# Side-chain preferences of a minibinder against a DUF3240 family protein

The target was a DUF3240 family protein from a Myxococcota bacterium. Its binding site comprised helical surface and an adjoining loop.

Target sequence: MKCLSIVIHEAARENLVDQLSSNPAVRHWQVVQAQGRYTSGHLNPFETTSDKVSGNIPRVRFDILIDEQHIPPIVELLRMCKTCVKGRGLYWVTDLQDFGEF

Starting minibinder, 91 residues: HEEEEEESEEEKKELISAALSLLTYLARQGDKNEAKEIEELIKLVEKAANKRDKLKEIVKKIYKKARKSKGIVRFYLLLVARILKKAIKNN

Predicted structure:
């Protein structure tokens, strides 16, 4: 069991929710509000004037608890679905030493 | 020099590669008979990558198989079909 974390601009949240909700390989996820910065010189099509003035870019992080075998096809799906990430997105995979429900 | 044609050809290669990657994943999800069918689809896509008419036939086969499939296999077969259709259009 791994955790797949995906960070996108808040404006793309609904599209990614739709993709994850329709995917039978995805069972458990949560969404966390975040703020961050892109590398200087990169454009974010969802960046507002308020984002540029404040220097903070509103982002959401999806944390998906999932078997490792199902991660590569999700990454491929997201690379093909421009509406899901709308510009730049980040992902990483974390090992889970233990996982369970109460 | 038309950069759009080179970018379109590169996009087509990326779409075919994505479809093959997804089919490879699917070959591990089904039973032995289904895995063999999907491996045959992989070979057909590899041979037909530059042949628009053959890719159209493969898309029809994939849709037909998706209608008979459930769960993860159905979900990703439909995605593969959409990816291949995009690769066929050649904007």
């Amino acid at each position: 069991m791994k955790c797949l974390s995906i960070v996108i601009h808040e404006a793309a949240r609904e599209n990614l929710v739709d993709q994850l909700s329709s995917n039978p390989a995805v069972r458990h996820w949560q969404v966390v509000q975040a703020q961050g910065r892109y590398t200087s010189g990169h454009l974010n099509p969802f960046e507002t004037t308020s984002d540029k003035v404040s220097g903070n870019i509103p982002r959401v992080r999806f944390d998906i608890l999932i078997d490792e075998q199902h991660i590569p096809p999700i990454v491929e799906l997201l690379r093909m679905c421009k509406t899901c990430v709308k510009g730049r997105g980040l992902y990483w995979v974390t090992d889970l030493q233990d996982f369970g429900e109460f | 020099h038309e950069e759009e044609e080179e970018e379109s050809e590169e996009e087509k290669k990326e779409l075919i590669s994505a479809a093959l990657s997804l089919l490879t994943y699917l070959a591990r999800q089904g039973d032995k008979n289904e895995a063999k069918e999907i491996e045959e689809l992989i070979k057909l896509v590899e041979k037909a990558a530059n042949k628009r008419d053959k890719l159209k036939e493969i898309v029809k086969k994939i849709y037909k198989k998706a209608r008979k499939s459930k769960g993860i296999v159905r979900f990703y077969l439909l995605l593969v079909a959409r990816i291949l259709k995009k690769a066929i259009k050649n904007n």

In the starting binder's first helix, Ala18 lay against target Glu76 and Met80, Leu22 met Pro73 and Glu76, and Tyr25 reached His70 and Pro73. From its fourth helix, Ile72, Phe75 and Tyr76 covered the target loop, Asn23 to Ala25, while binder Leu79 and Ile83 touched target Leu77 and Met80, respectively. All structures and binding changes described here were computed, not observed experimentally.

## 1. Y25A + F75H

Y25A + F75H made predicted binding far weaker than in the starting design. Binder Tyr25 had hydrogen-bonded to target His70 and rested on Pro73, while binder Phe75 had fitted against Ser22, Asn23, Pro24 and Leu77. The variant could not be placed reliably, perhaps because one ring was removed and the other made more polar.

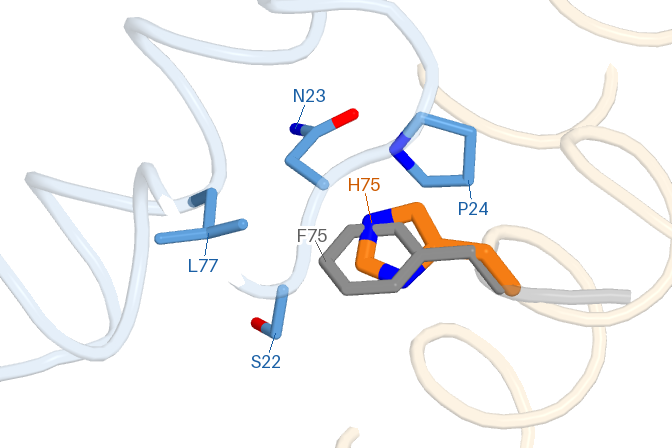
F75H overlaid on the earlier pose, with the old side chain gray, the new one orange, and target Ser22, Asn23, Pro24 and Leu77 blue. These views use one predicted model apiece and draw its polar contacts as dashes; the text follows the consensus of the predictions, so the two can differ.

## 2. F75H + Y76F

The model suggested that F75H + Y76F left affinity far lower than before. Binder Tyr76 had touched target Pro73 and hydrogen-bonded to Asn23. Losing its hydroxyl along with the nonpolar ring of binder Phe75 may have loosened the hold on the loop, and no dependable pose emerged.

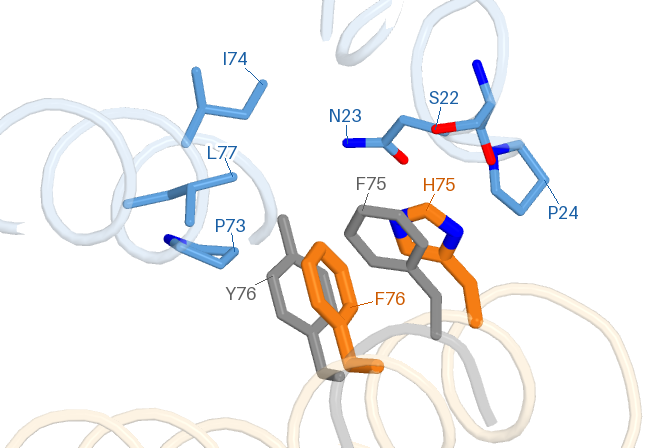
F75H + Y76F beside target Asn23, Pro24, Pro73 and Leu77.

## 3. L22P + Y76F

The L22P + Y76F change seemed to hurt predicted binding severely, leaving the binder's placement uncertain. Proline lacks a backbone amide hydrogen and may have distorted the first helix where Leu22 had met target Pro73 and Glu76. Binder position 76 also lost its hydroxyl again.

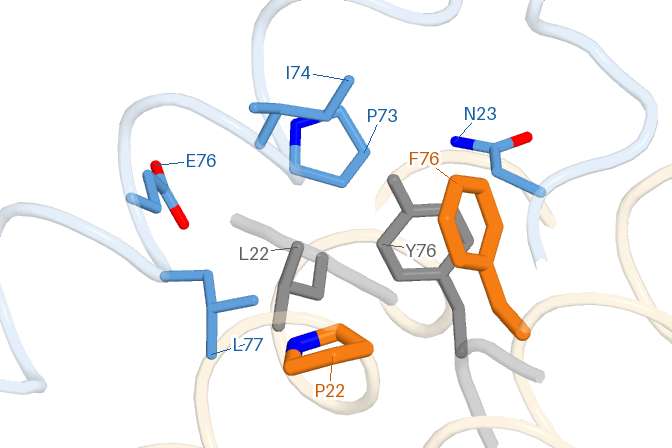
L22P + Y76F near target Asn23, Pro73 and Glu76.

## 4. G71Y + F75N

Carrying G71Y + F75N, the binder was greatly impaired in modelled binding relative to the start. Its loop residue Gly71 had only grazed target Pro24. Tyrosine might have strained that binder loop, and asparagine offered little of Phe75's nonpolar surface, but there was no trustworthy complex to test either idea.

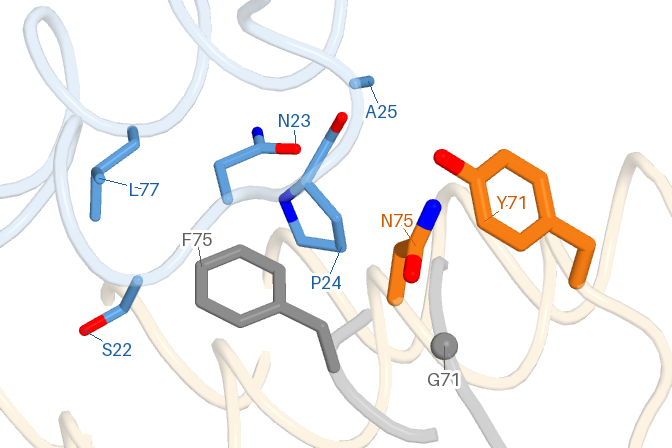
G71Y + F75N with target Ser22 to Ala25 and Leu77.

## 5. F75Y + Y76I

Relative to the starting design, F75Y + Y76I made the computed interaction much weaker, with no settled pose. Binder position 75 kept its ring and gained a hydroxyl. At position 76, isoleucine had neither a ring to lay against target Pro73 nor a polar group for Asn23, which plausibly contributed.

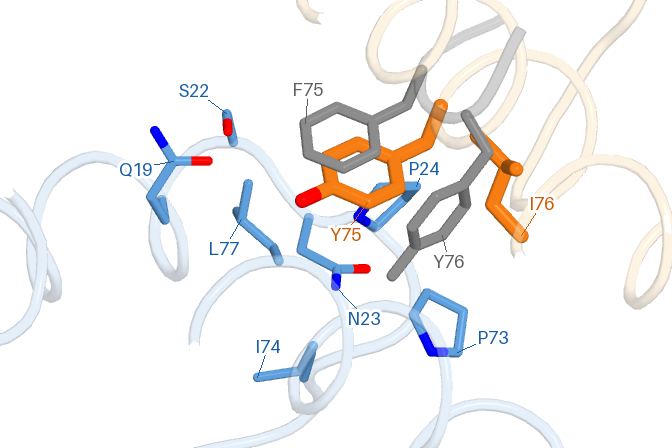
F75Y + Y76I near target Gln19, Asn23, Pro73 and Leu77.

## 6. L22A + F75L

L22A + F75L made predicted binding far weaker, and the binder's position became unclear. Both side chains stayed nonpolar but shrank, one formerly facing target Pro73 and Glu76, the other the loop and Leu77. This suggested that size and shape mattered alongside hydrophobicity.

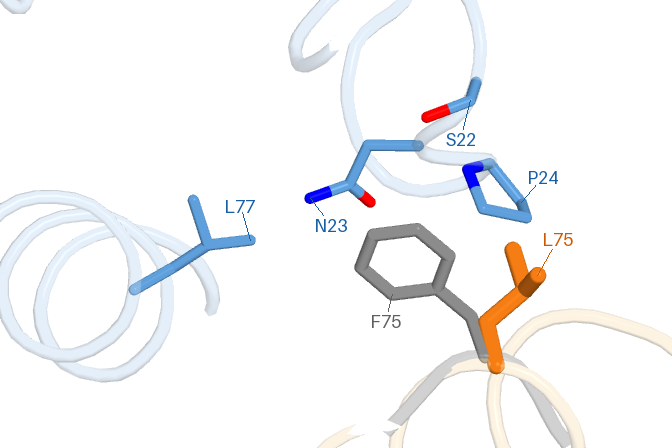
F75L superimposed on the earlier pose, with target Ser22, Asn23, Pro24 and Leu77.

## 7. S8N + L15Y

The model suggested that S8N + L15Y left affinity higher than before, and this became the best design so far. In the binder's first helix, Leu15 had scarcely reached target Met80, whereas Tyr15 packed against it. Binder position 8 made no consistent contact as either residue. Aromatic rings pair well with methionine, so Tyr15 was a plausible contributor, although neither mutation was tested alone.

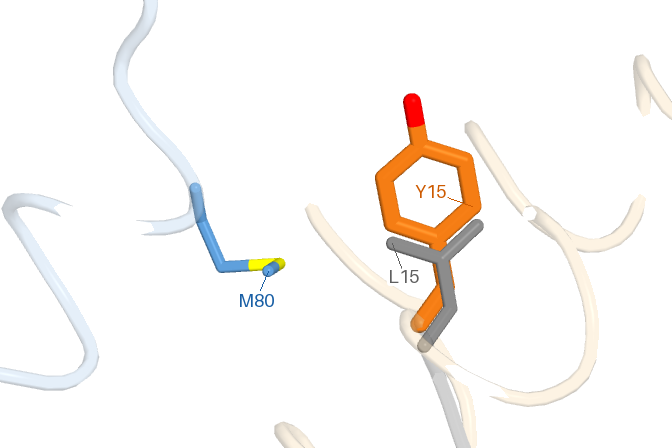
L15Y beside target Met80.

## 8. I72P + F75H

Added to this new background, I72P + F75H seemed to hurt computed binding badly. Binder Ile72 had covered target Pro24 and Ala25, so both mutations altered nonpolar contacts with the loop. Proline may also have reshaped the start of the fourth helix, though no reliable pose was available to show this.

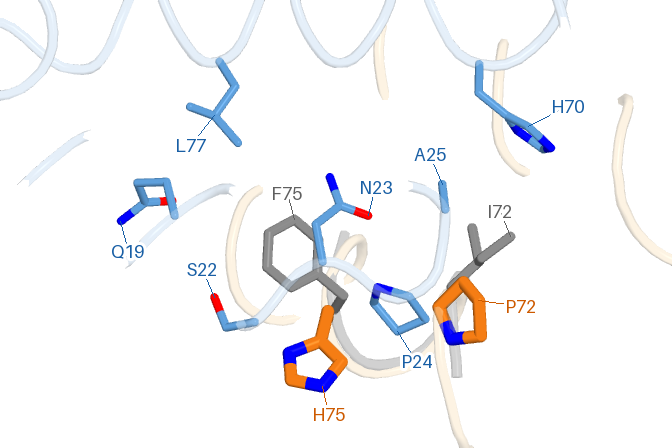
I72P + F75H laid onto the earlier pose, near target Ser22 to Ala25 and Leu77.

## 9. L22I + Y25W

Carrying L22I + Y25W, the binder was heavily impaired in predicted binding compared with the best design so far. Both original residues had contacted target Pro73. Isoleucine branches nearer the backbone, and the bulkier tryptophan has no hydroxyl to offer target His70. Either difference might explain why no convincing complex formed.

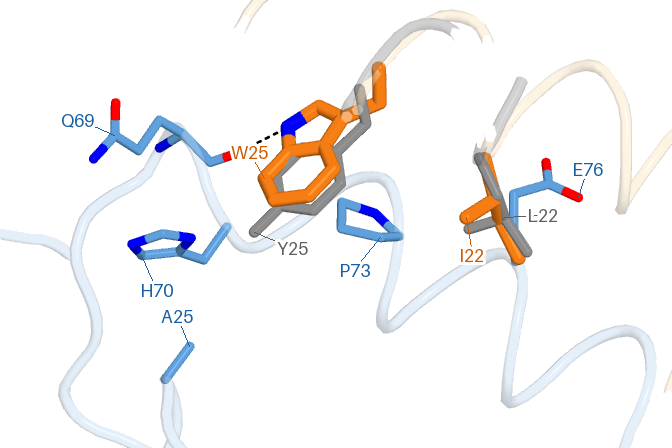
L22I + Y25W near target His70, Pro73 and Glu76.

## 10. Q29N + F75Y

Relative to the best design so far, Q29N + F75Y made the modelled interaction weaker. In the binder's first helix, Gln29 had hydrogen-bonded to target Gln69, which the shorter Asn29 merely rested against. Binder Tyr75 kept phenylalanine's packing partners and added hydrogen bonds to target Gln19, including its backbone. These apparently did not repay the lost bond or the cost of drawing a hydroxyl out of water.

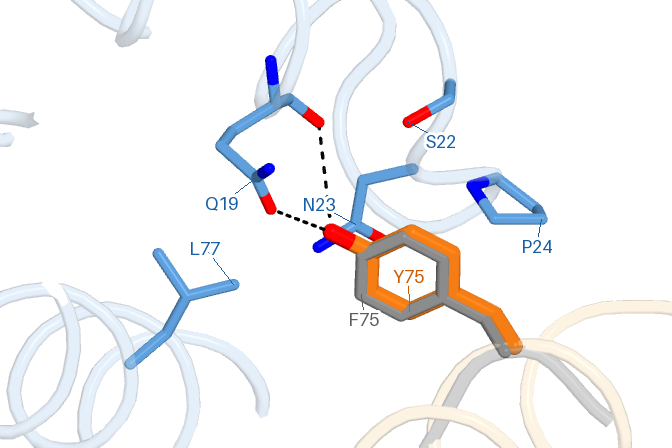
F75Y with target Gln19, Ser22, Asn23, Pro24 and Leu77.

## 11. L79Q + I83L

L79Q + I83L made predicted binding stronger, and both were carried forward with S8N + L15Y. These fourth-helix positions kept their partners, Gln79 against target Leu77 and Leu83 against Met80. Elsewhere, binder Leu22 and Tyr76 gained contact with target Leu77. The helices may therefore have settled more snugly, although the gain could not be assigned to either mutation.

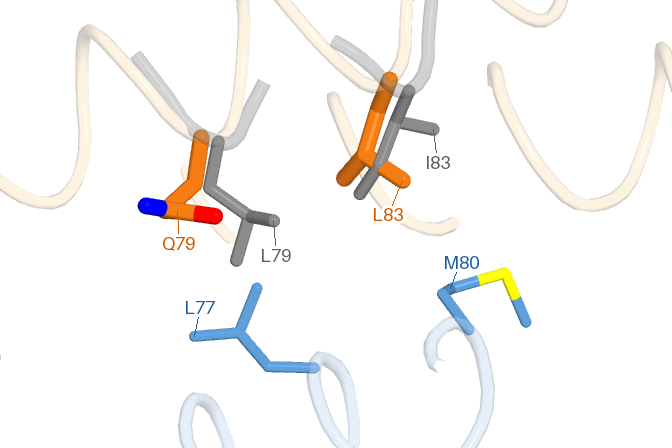
L79Q + I83L beside target Leu77 and Met80.

## 12. F75H + Y76F

The model suggested that F75H + Y76F left affinity lower than in the updated design. Binder His75 hydrogen-bonded to the backbone of target Ser22 but lost Leu77. Binder Phe76 kept its packing but lost the hydrogen bond to Asn23. The penalty was milder than in round 2, perhaps because the intervening mutations had steadied the interface.

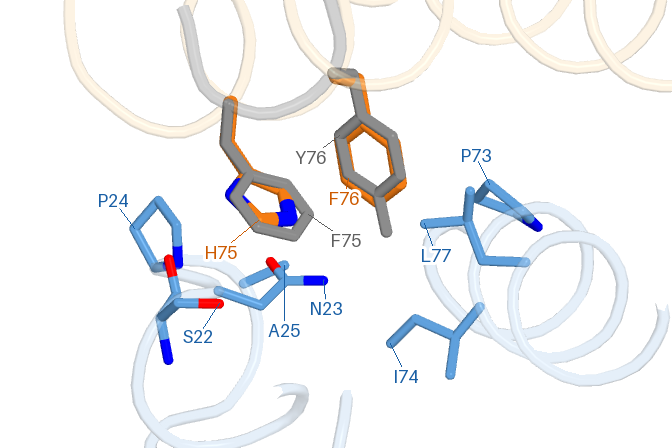
F75H + Y76F among target Ser22, Asn23, Pro73 and Leu77.

## 13. S17G + K54A

The S17G + K54A change seemed to do essentially nothing to predicted binding and was not retained. These positions, in the binder's first and third helices, had no persistent target contact before or after, which probably explained the neutral result.

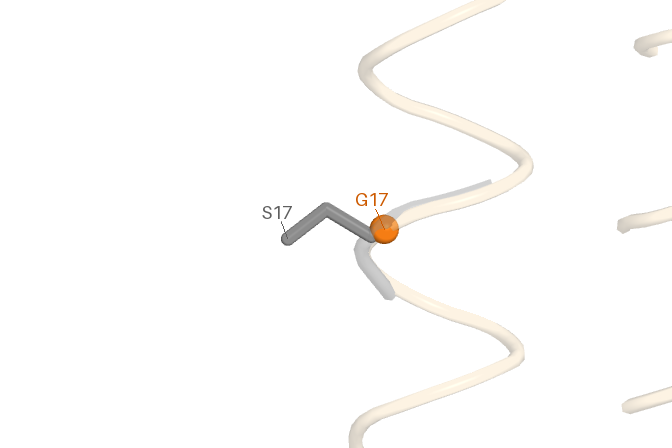
S17G, with no target residue near enough to be drawn.

## 14. L22R + F75L

With L22R + F75L, the binder fell far below the best design so far in computed binding and lacked a well-defined pose. Arginine introduced a charge where binder Leu22 had met target Pro73, Glu76 and Leu77. Any attraction to Glu76 was presumably outweighed by the otherwise nonpolar setting, the loss of binder Phe75's ring, or both.

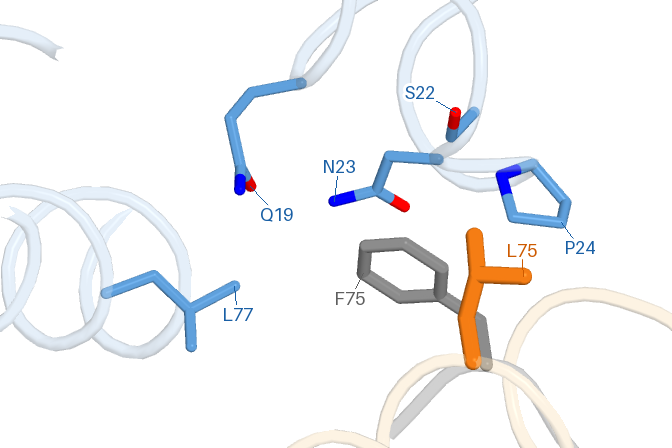
F75L placed on the earlier pose, with target Ser22, Asn23, Pro24 and Leu77.

## 15. A18H + Y76N

Relative to the best design so far, A18H + Y76N made the predicted interaction far weaker. Binder His18 still met target Glu76 and Met80, but Asn76 lost Asn23 and Leu77 and only brushed Pro73. Binder Leu22 also lost target Glu76 and Leu77, and Phe75 lost Leu77. Added bulk at one position and reduced bulk at the other may have shifted the whole interface.

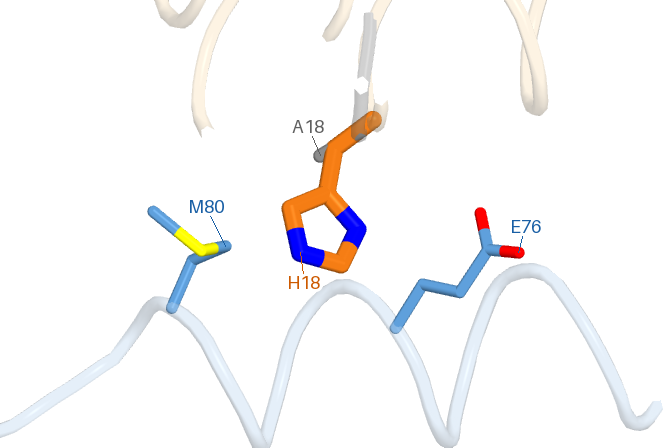
A18H beside target Glu76 and Met80.

## 16. A18N + I72Y

A18N + I72Y made modelled binding much weaker. Binder Asn18 kept target Met80 but lost Glu76, while Tyr72 kept Ala25 and exchanged Pro24 for His70. Packing also disappeared between binder Leu22 and target Leu77, and between binder Tyr76 and target Asn23, suggesting that the larger side chains disturbed the surrounding fit.

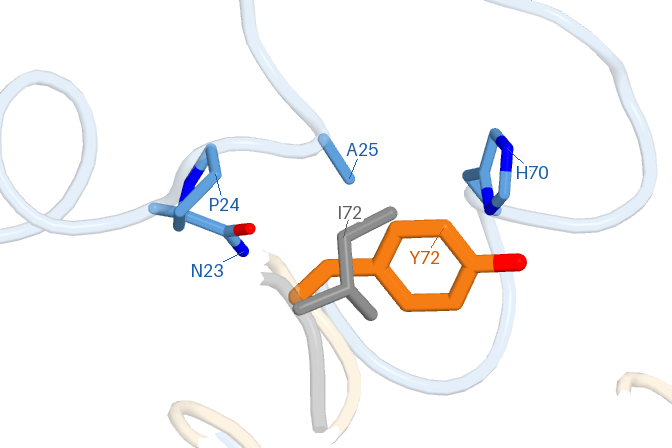
I72Y near target Asn23, Pro24, Ala25 and His70.

## The final design and the target's preferences

The best design overall came from round 11. It carried S8N + L15Y + L79Q + I83L and was predicted to bind far better than the start, with a confidently modelled interface.

Final sequence: HEEEEEENEEEKKEYISAALSLLTYLARQGDKNEAKEIEELIKLVEKAANKRDKLKEIVKKIYKKARKSKGIVRFYLLQVARLLKKAIKNN

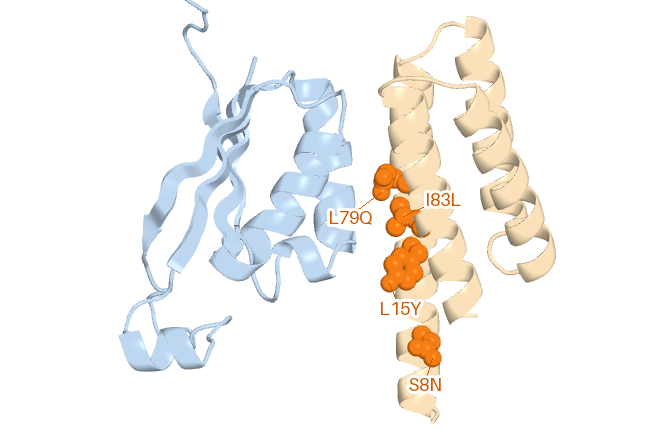
The final complex, with the target pale blue, the binder pale orange, and side chains differing from the start as orange spheres.

Because mutations came in pairs, preferences at single positions remained inferences. At the target loop, the predictions favored a binder with aliphatic Ile72, a nonpolar Phe75 ring extending to target Leu77, and Tyr76 hydrogen-bonding to Asn23. Around target Pro73, they favored binder Leu22 for packing and Tyr25 for its ring and its bond to His70. Around target Met80, they favored small Ala18, aromatic Tyr15 and aliphatic Leu83, while binder position 79 accommodated polar glutamine beside target Leu77.

The predictions disfavored designs with proline at binder position 22 or 72, added bulk at 18 or 72, or any tested replacement of Leu22, Tyr25, Phe75 or Tyr76, even when new hydrogen bonds appeared. Overall, they favored preserving the contacts with the target loop while extending the packing around its Leu77 and Met80.